# Editing a nanobody against an actinomycete thioredoxin

The target is a thiol-disulfide isomerase/thioredoxin from Actinomycetes.

Target sequence: MTPRLQLMTREGCHLCEEAAATLAQLAAEAGLEPPESIDVDADPETQAEFGDRVPVVLLDGREHSYFAVDVPRLRRDLG

Starting nanobody, numbered sequentially along the chain: QVQLVESGGGLAQAGGSLRLSCAASGRTSSIITIAWFRQPPGKEREFVAAGSWRGDGAYYADSVKGRFTISRDNAKNTVYLQMNSLKPEDTAVYYCAASSRPGSDYISDYDYWGQGTQVTVSS

The two are predicted to dock like this:
Amino acid sequence: MTPRLQLMTREGCHLCEEAAATLAQLAAEAGLEPPESIDVDADPETQAEFGDRVPVVLLDGREHSYFAVDVPRLRRDLG
Amino acid sequence: QVQLVESGGGLAQAGGSLRLSCAASGRTSSIITIAWFRQPPGKEREFVAAGSWRGDGAYYADSVKGRFTISRDNAKNTVYLQMNSLKPEDTAVYYCAASSRPGSDYISDYDYWGQGTQVTVSS
Repeated sequence: MTPRLQLMTREGCHLCEEAAATLAQLAAEAGLEPPESIDVDADPETQAEFGDRVPVVLLDGREHSYFAVDVPRLRRDLG
Repeated sequence: QVQLVESGGGLAQAGGSLRLSCAASGRTSSIITIAWFRQPPGKEREFVAAGSWRGDGAYYADSVKGRFTISRDNAKNTVYLQMNSLKPEDTAVYYCAASSRPGSDYISDYDYWGQGTQVTVSS
């Protein structure tokens, strides 16, 4: 089972920690599986694509927002 | 309310440099993303760069990556666009934009806009 929500994240990134907490709360509110966290530094292609923009939120495999969770838009898209 | 005032535009030679400034005032604590857009003559406004207001993240359009750098001075609530290796194609009105939403390339996602500053690059 692949969670609908994924978060591109990095160790030591405070904004990534904030985004992870927010995303977990929204997933729970929507009755979804917990979001998957992906460490961008574990894979060179992921680091090149997302590393400068973490945290990056994906919804259903598509980039949804970067720098933070777009809470109002994500709630609309999950509803 | 957020107000944005751009400065630093002007005339440059190809290969030259300019630094644009965007001073933010008002309820700046609500800003999540600040960005630069530009409108070349006869074309629609296009994305240039976005920066995280609270973090170090930045994202650039392919046409400017490696030549332009976004930065900020938190003490002055000011964002900069350092433009190096300028080309005639960089000629445009440059706009600073801010959003209480996360980073985006889309004009419609930005709630606050400056008046724009003209950059002209001659060959």

Every structure and outcome here is computed, and none comes from a measurement.

## The CDR loops around target Tyr66 and Phe67

Q: Does I32E+P102A improve predicted binding over the starting design, the first reference?

A: Yes, greatly, and this variant becomes the reference. In CDR3, binder Pro102 rests against target Ser65, Ala68 and Asp70, while Ala102 keeps only the last two. Binder position 32 in CDR1 grazes target Ala68 before and after. Elsewhere, binder Ala50 now meets target Tyr66, binder Arg101 reaches target Pro72, and binder Asp109 nears the like-charged target Asp70. The smaller alanine may let the loops settle better, though neither edit is tested alone.

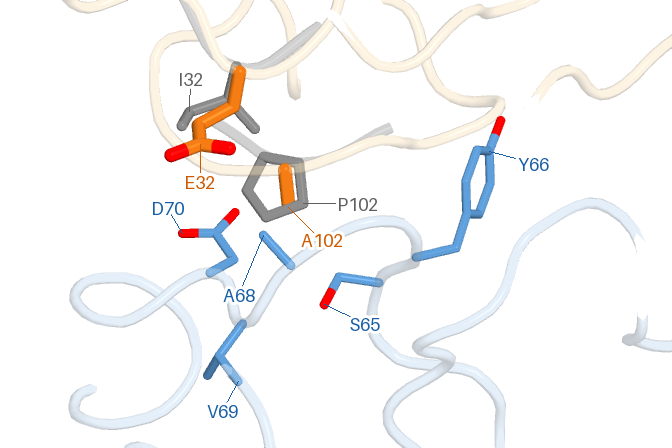
P102A and I32E near target Ser65, Ala68 and Asp70, with old side chains gray, new ones orange and target residues blue. Dashes in these pictures mark polar contacts in a single prediction; some don't hold up in repeat predictions, and the text doesn't count them.

Q: Is modelled binding impaired by S52N+S104D?

A: Yes, severely, and no reliable complex emerges. In the reference, binder Ser52 in CDR2 lies against target Phe67, and binder Ser104 in CDR3 has a backbone hydrogen bond with target Tyr66. Added bulk or charge may fit poorly, but the two effects cannot be separated.

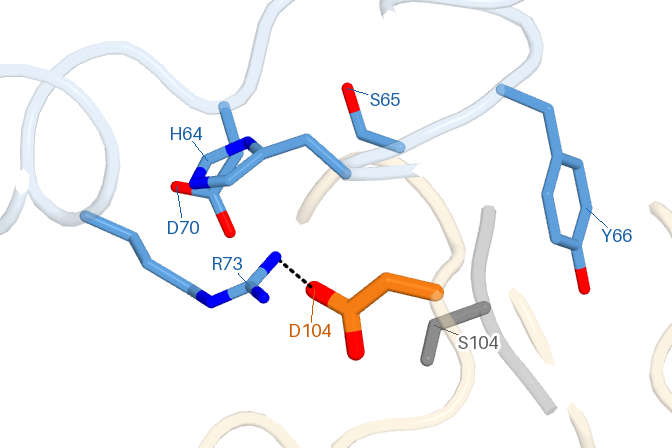
S104D beside target Ser65, Tyr66, Asp70 and Arg73.

Q: Could S52G+R54V boost affinity for the target?

A: No, predicted affinity falls sharply, and the binder's placement becomes uncertain. Glycine removes the side chain that meets target Phe67. Binder Arg54, also in CDR2, leans on target Leu15 and forms a salt bridge with target Glu18, which valine cannot do. Either loss could matter.

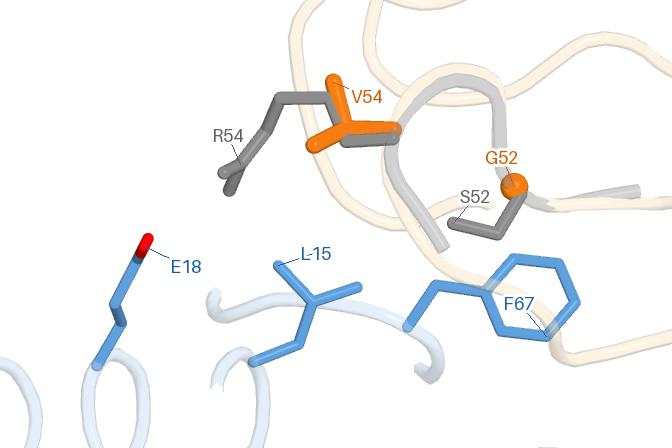
R54V and S52G overlaid on the reference pose, with target Leu15, Glu18 and Phe67.

Q: Is the Y59D variant predicted to be an improvement on the reference?

A: Yes, an improvement, and it is carried forward. Binder Tyr59 in CDR2 touches target Arg53 and Tyr66 and hydrogen-bonds to the arginine. Asp59 keeps both neighbours, forming a salt bridge with the arginine and a hydrogen bond with the tyrosine. A negative charge appears to suit this positive spot better than an aromatic ring.

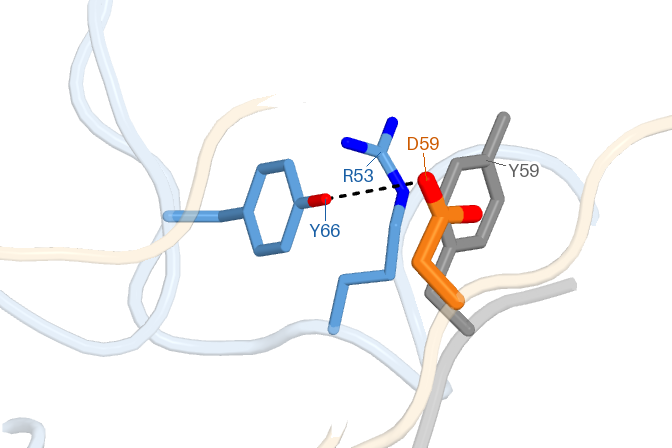
Y59D with target Arg53 and Tyr66.

Q: Is the R101Y+D109L variant expected to keep, gain or lose binding?

A: It is likely to lose binding. In CDR3, binder Tyr101 still touches target Asp70 and Pro72, and binder Leu109 meets target Asp70 and Arg73, but the old residues' salt bridges to Asp70 and Arg73 are gone. Binder Asp59 also loses its bridge to target Arg53, and binder Ser104 and Asp105 lose their hydrogen bonds to target Tyr66. This wider disturbance may be the real cost.

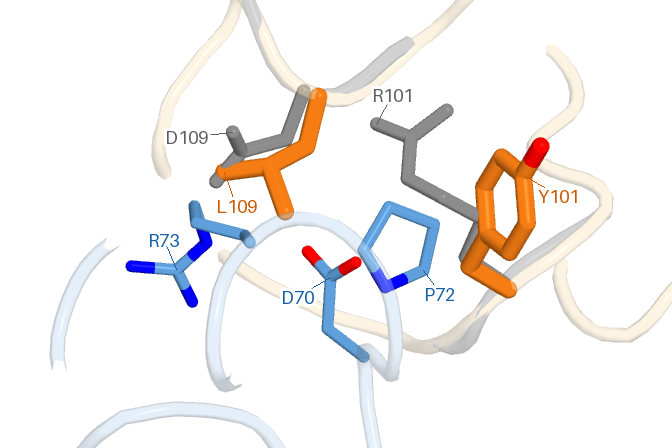
R101Y and D109L with target Asp70, Pro72 and Arg73.

Q: Does A58P+R101G compromise predicted binding?

A: Yes, badly, leaving no trustworthy structure. Binder Ala58 in CDR2 shares a backbone hydrogen bond with target Asp52, which proline, with its rigid ring and missing amide hydrogen, could upset. Glycine at binder position 101 removes the side chain facing target Asp70 and Pro72 and may loosen CDR3. Either edit could be responsible.

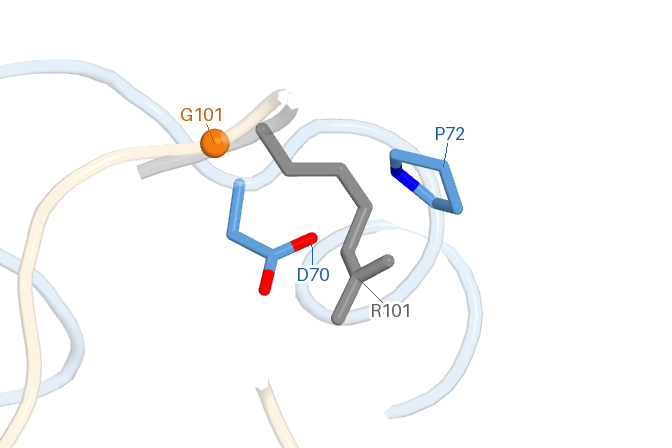
R101G overlaid on the reference pose, with target Asp70 and Pro72.

Q: Does A50F+S52F improve computed binding?

A: No, it makes it far worse, and the binder cannot be placed with confidence. In CDR2, binder Ala50 and Ser52 already touch the rings of target Tyr66 and Phe67, respectively. There is probably too little room for two more rings.

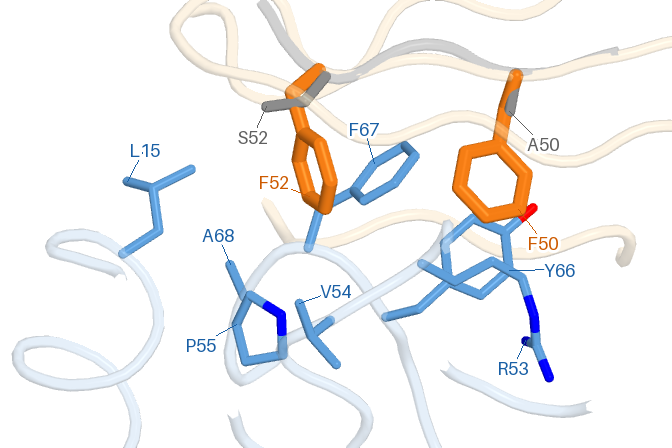
A50F and S52F overlaid on the reference pose, among target Leu15, Arg53, Tyr66 and Phe67.

Q: Is binding impaired by T33V+A58T?

A: Not at all; it is predicted to be enhanced, and both edits join the reference. Binder Val33 in CDR1 sits against target Phe67 as threonine did, and binder Thr58 retains the backbone hydrogen bond with target Asp52. The unchanged contacts do not explain the gain. Valine may offer the ring a more hydrophobic partner, or threonine may favor an extended backbone.

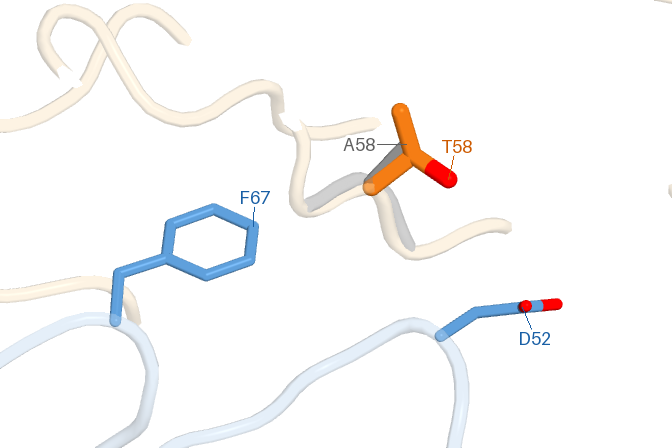
A58T with target Asp52 and Phe67.

## The charged side chains at the interface

Q: Could D109Q boost affinity?

A: No, predicted binding stays about level, and the reference is unchanged. Binder Asp109 forms a salt bridge with target Arg73 but also lies near the negative target Asp70. Gln109 gives up the bridge and hydrogen-bonds to that aspartate instead. Losing an attraction and relieving a repulsion may roughly cancel.

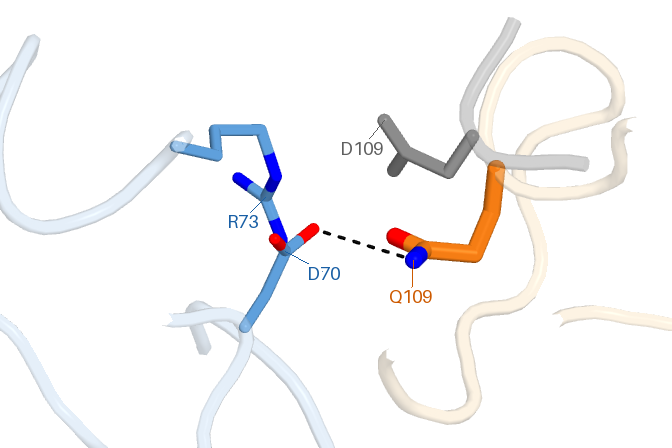
D109Q with target Asp70 and Arg73.

Q: Is V33F+D59N predicted to improve on the reference?

A: No, it is a large step backward. Binder Phe33 stays on target Phe67 and also reaches target Ala68. Binder Asn59 keeps its packing and the hydrogen bond to target Tyr66, but cannot form the salt bridge with target Arg53. The missing charge, crowding by the new ring, or both could account for the drop.

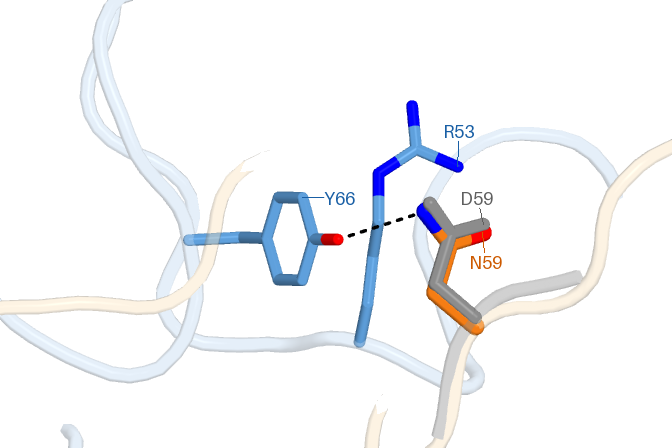
D59N with target Arg53 and Tyr66.

Q: Should the R101D variant be expected to keep, gain or lose binding?

A: It is likely to keep it, at about the same level, so the edit is not adopted. Binder Asp101 still rests on target Asp70 and Pro72, although a salt bridge with Asp70 has become a pairing of like charges. That bridge apparently contributes little, perhaps because water screens the charges.

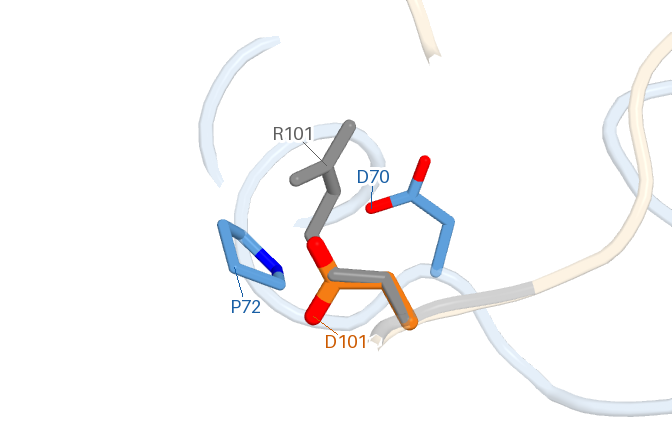
R101D with target Asp70 and Pro72.

## CDR2 and CDR3 along target Ser65 to Asp70

Q: Is A102P+D105S predicted to compromise binding?

A: Yes, heavily. Binder Pro102 touches target Ser65 again, and binder Ser105 in CDR3 only brushes target Tyr66, where aspartate made a hydrogen bond. Binder Ala50 leaves that tyrosine, binder Asp59 loses its bridge to target Arg53, and binder Arg101 stops packing against target Asp70 and nears the positive target Arg73. This suggests a shifted binder, though the blame cannot be assigned to one edit.

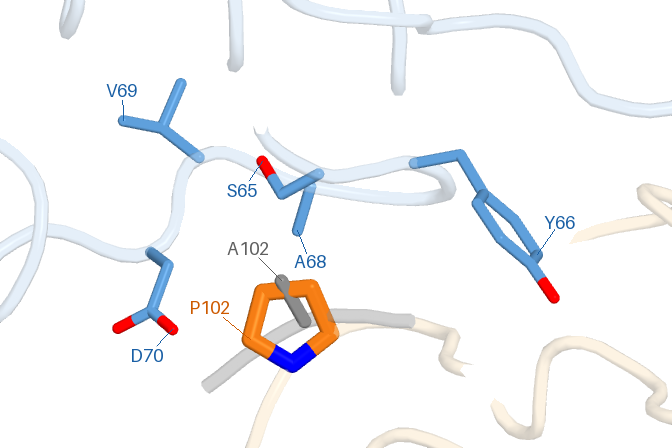
A102P beside target Ser65, Ala68 and Asp70.

Q: Does S52V+D105L improve modelled binding?

A: No, it makes it much worse. Binder Val52 touches target Leu15 as well as Phe67, while binder Arg54 loses its hold on target Leu15 and Glu18, as though displaced. Binder Leu105 cannot supply the side-chain hydrogen bond to target Tyr66, and binder Ala50 loses contact with that ring. One added hydrophobic contact seems a poor trade for these losses.

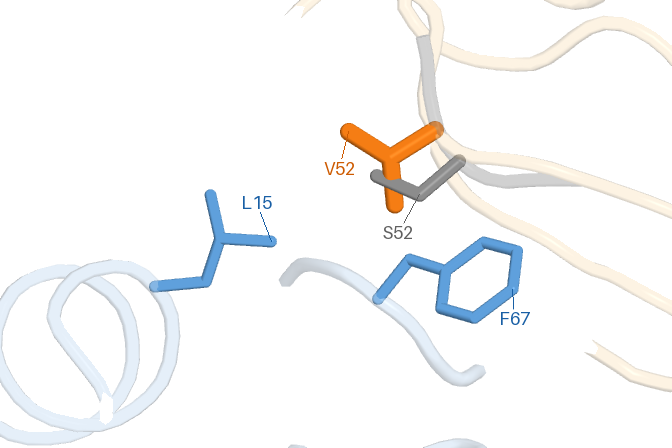
S52V with target Leu15 and Phe67.

Q: Is predicted binding impaired by G51A+D59Y?

A: Yes, impaired. Binder position 51 in CDR2 only skims target Phe67 with either residue. Binder Tyr59 adds contact with target Asp52, but trades the salt bridge to target Arg53 for a hydrogen bond and drops the hydrogen bond to target Tyr66. Binder Thr58 also loses its backbone bond to target Asp52. The result fits the earlier benefit of Y59D alone, although G51A may contribute.

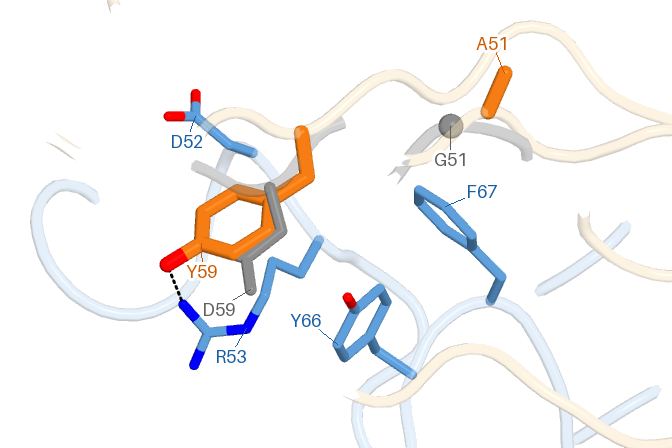
D59Y and G51A with target Asp52, Arg53, Tyr66 and Phe67.

Q: Could A102L boost affinity?

A: No, it is predicted to reduce binding greatly. Binder Leu102 stays on target Asp70 but exchanges target Ala68 for Ser65. Although binder Glu32 now rests on target Ala68, three binder interactions disappear: Ala50 with target Tyr66, Arg101 with target Pro72, and the Asp59 salt bridge with target Arg53. This lone edit shows that position 102 matters, probably because extra bulk there shifts the binder enough to disturb CDR2.

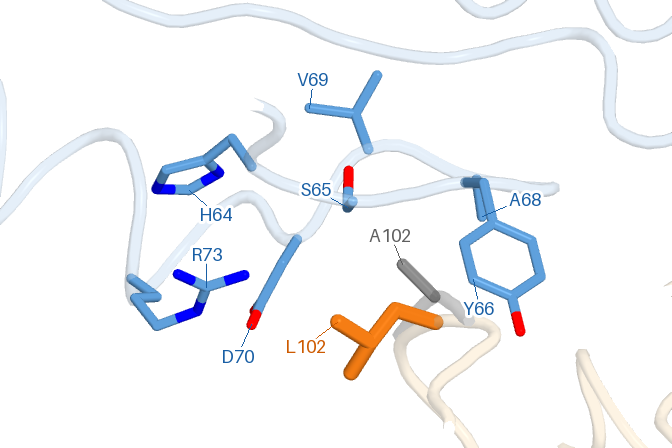
A102L among target Ser65, Tyr66, Ala68 and Asp70.

Q: Is the G51V+A102V variant predicted to be an improvement?

A: No, it is a major setback. Binder Val51, like glycine, hardly meets target Phe67. Binder Val102 adds contact with target Ser65, and binder Arg101 stops packing against target Asp70. Once more, binder Ala50 parts from target Tyr66 and binder Asp59 loses its salt bridge. The proline and leucine variants share these last two losses, which points to a size limit at position 102 without clearing G51V.

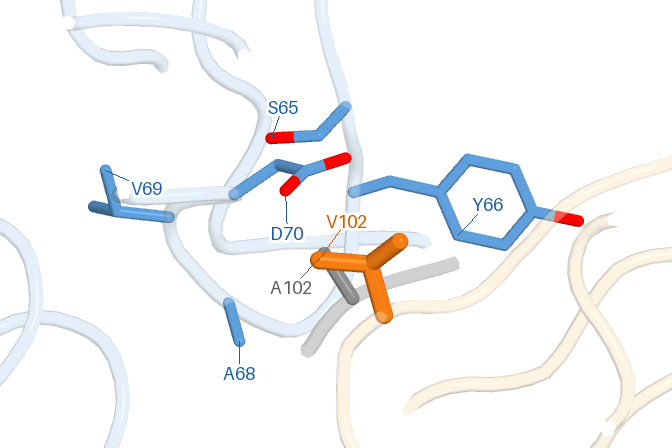
A102V beside target Ser65, Ala68 and Asp70.

## The backbone contacts at target Tyr66 and Asp52

Q: Is S104R expected to keep, gain or lose binding?

A: It is likely to lose binding. The backbone hydrogen bond between binder Ser104 and target Tyr66 disappears, and the new arginine lies against the positive target Arg73, which loses its salt bridge with binder Asp109. Since D109Q gives up that bridge at little cost, repulsion or the missing hydrogen bond is the likelier cause.

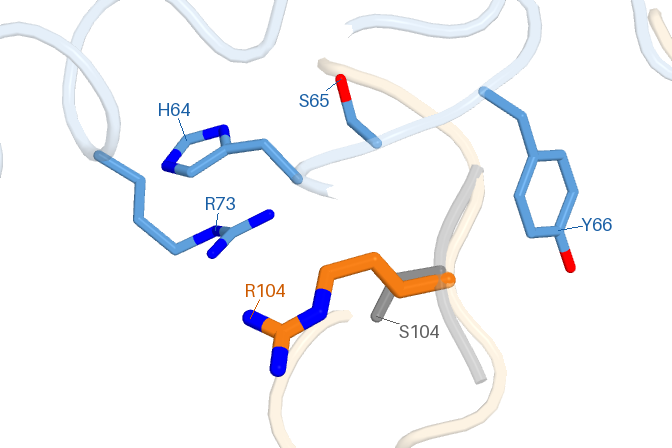
S104R with target His64, Ser65, Tyr66 and Arg73.

Q: Does G57H+G103S compromise computed binding?

A: Yes, severely, and no dependable binding arrangement is found. Binder Gly57 in CDR2 lightly touches target Asp52 and Phe67, while binder Gly103 in CDR3 hydrogen-bonds to target Tyr66, backbone to backbone. Either site may need glycine's small size or its unusual backbone angles.

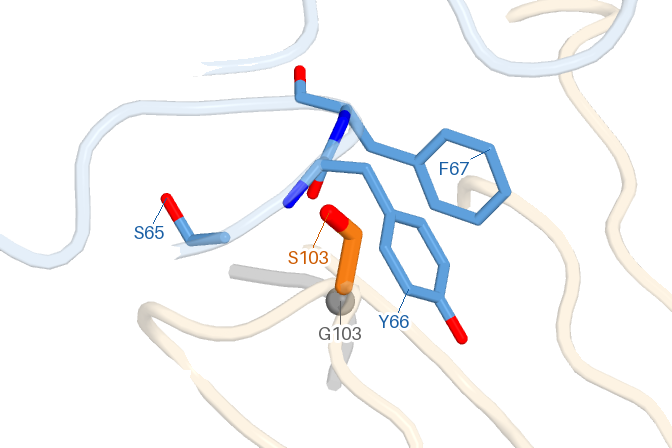
G103S overlaid on the reference pose, with target Ser65, Tyr66 and Phe67.

Q: Does G57D+T58G improve predicted binding?

A: No, it makes it far worse. Binder Asp57 makes only glancing contact with target Asp52, Val54 and Phe67. Binder Gly58 lacks threonine's backbone bond to target Asp52, and binder Asp59 loses its hydrogen bond to target Tyr66. Moving the glycine may reshape CDR2, and placing an acid near target Asp52 may add to the cost.

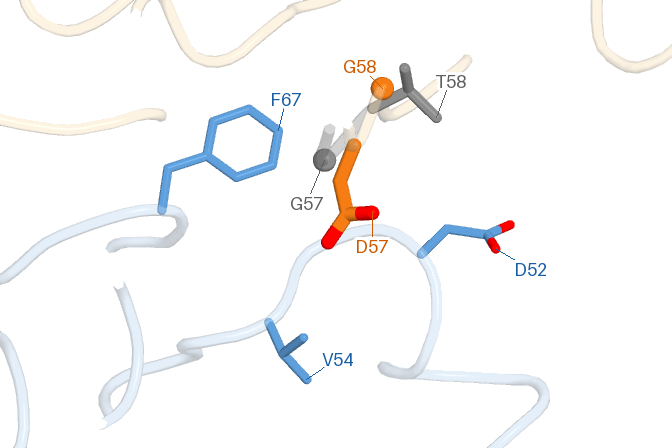
T58G and G57D with target Asp52, Val54 and Phe67.

## The whole interface

The best design is the reference established by T33V+A58T, which carries I32E+T33V+A58T+Y59D+P102A. It is predicted to bind far better than the start, and its interface is modelled with confidence.

Final sequence: QVQLVESGGGLAQAGGSLRLSCAASGRTSSIEVIAWFRQPPGKEREFVAAGSWRGDGTDYADSVKGRFTISRDNAKNTVYLQMNSLKPEDTAVYYCAASSRAGSDYISDYDYWGQGTQVTVSS

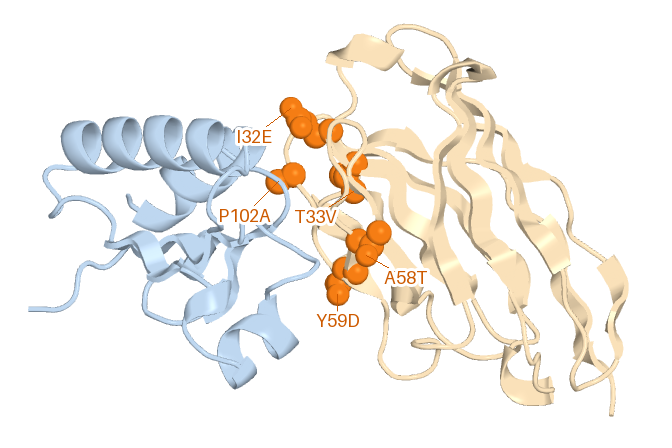
The final complex, with the target pale blue, the binder pale orange and the side chains that differ from the start as orange spheres.

The predictions favor a binder that surrounds target Tyr66 and Phe67 with compact side chains. The clearest preferences are aspartate at binder position 59, pairing with target Arg53, and alanine at binder position 102, against target Ala68 and Asp70. Leucine at 102 is strongly disfavored, as are the variants with proline or valine there.

Binder Val33, Ala50 and Ser52 meet the target's two rings, and binder Arg54 reaches target Leu15 and Glu18. Hydrogen bonds join binder Thr58 to target Asp52, and binder Gly103, Ser104 and Asp105 to target Tyr66. The predictions favor keeping this arrangement, with Val33 and Thr58 beneficial as a pair, although most of these positions are judged only through paired edits. The salt bridges from binder positions 101 and 109 look more negotiable, since R101D and D109Q are each roughly neutral.

The predictions argue against a positive charge at binder position 104 beside target Arg73. With the caution due to paired edits, they also argue against aromatic bulk at binder positions 33, 50 and 52, proline or glycine at 58, and replacing the glycines at 51, 57 and 103.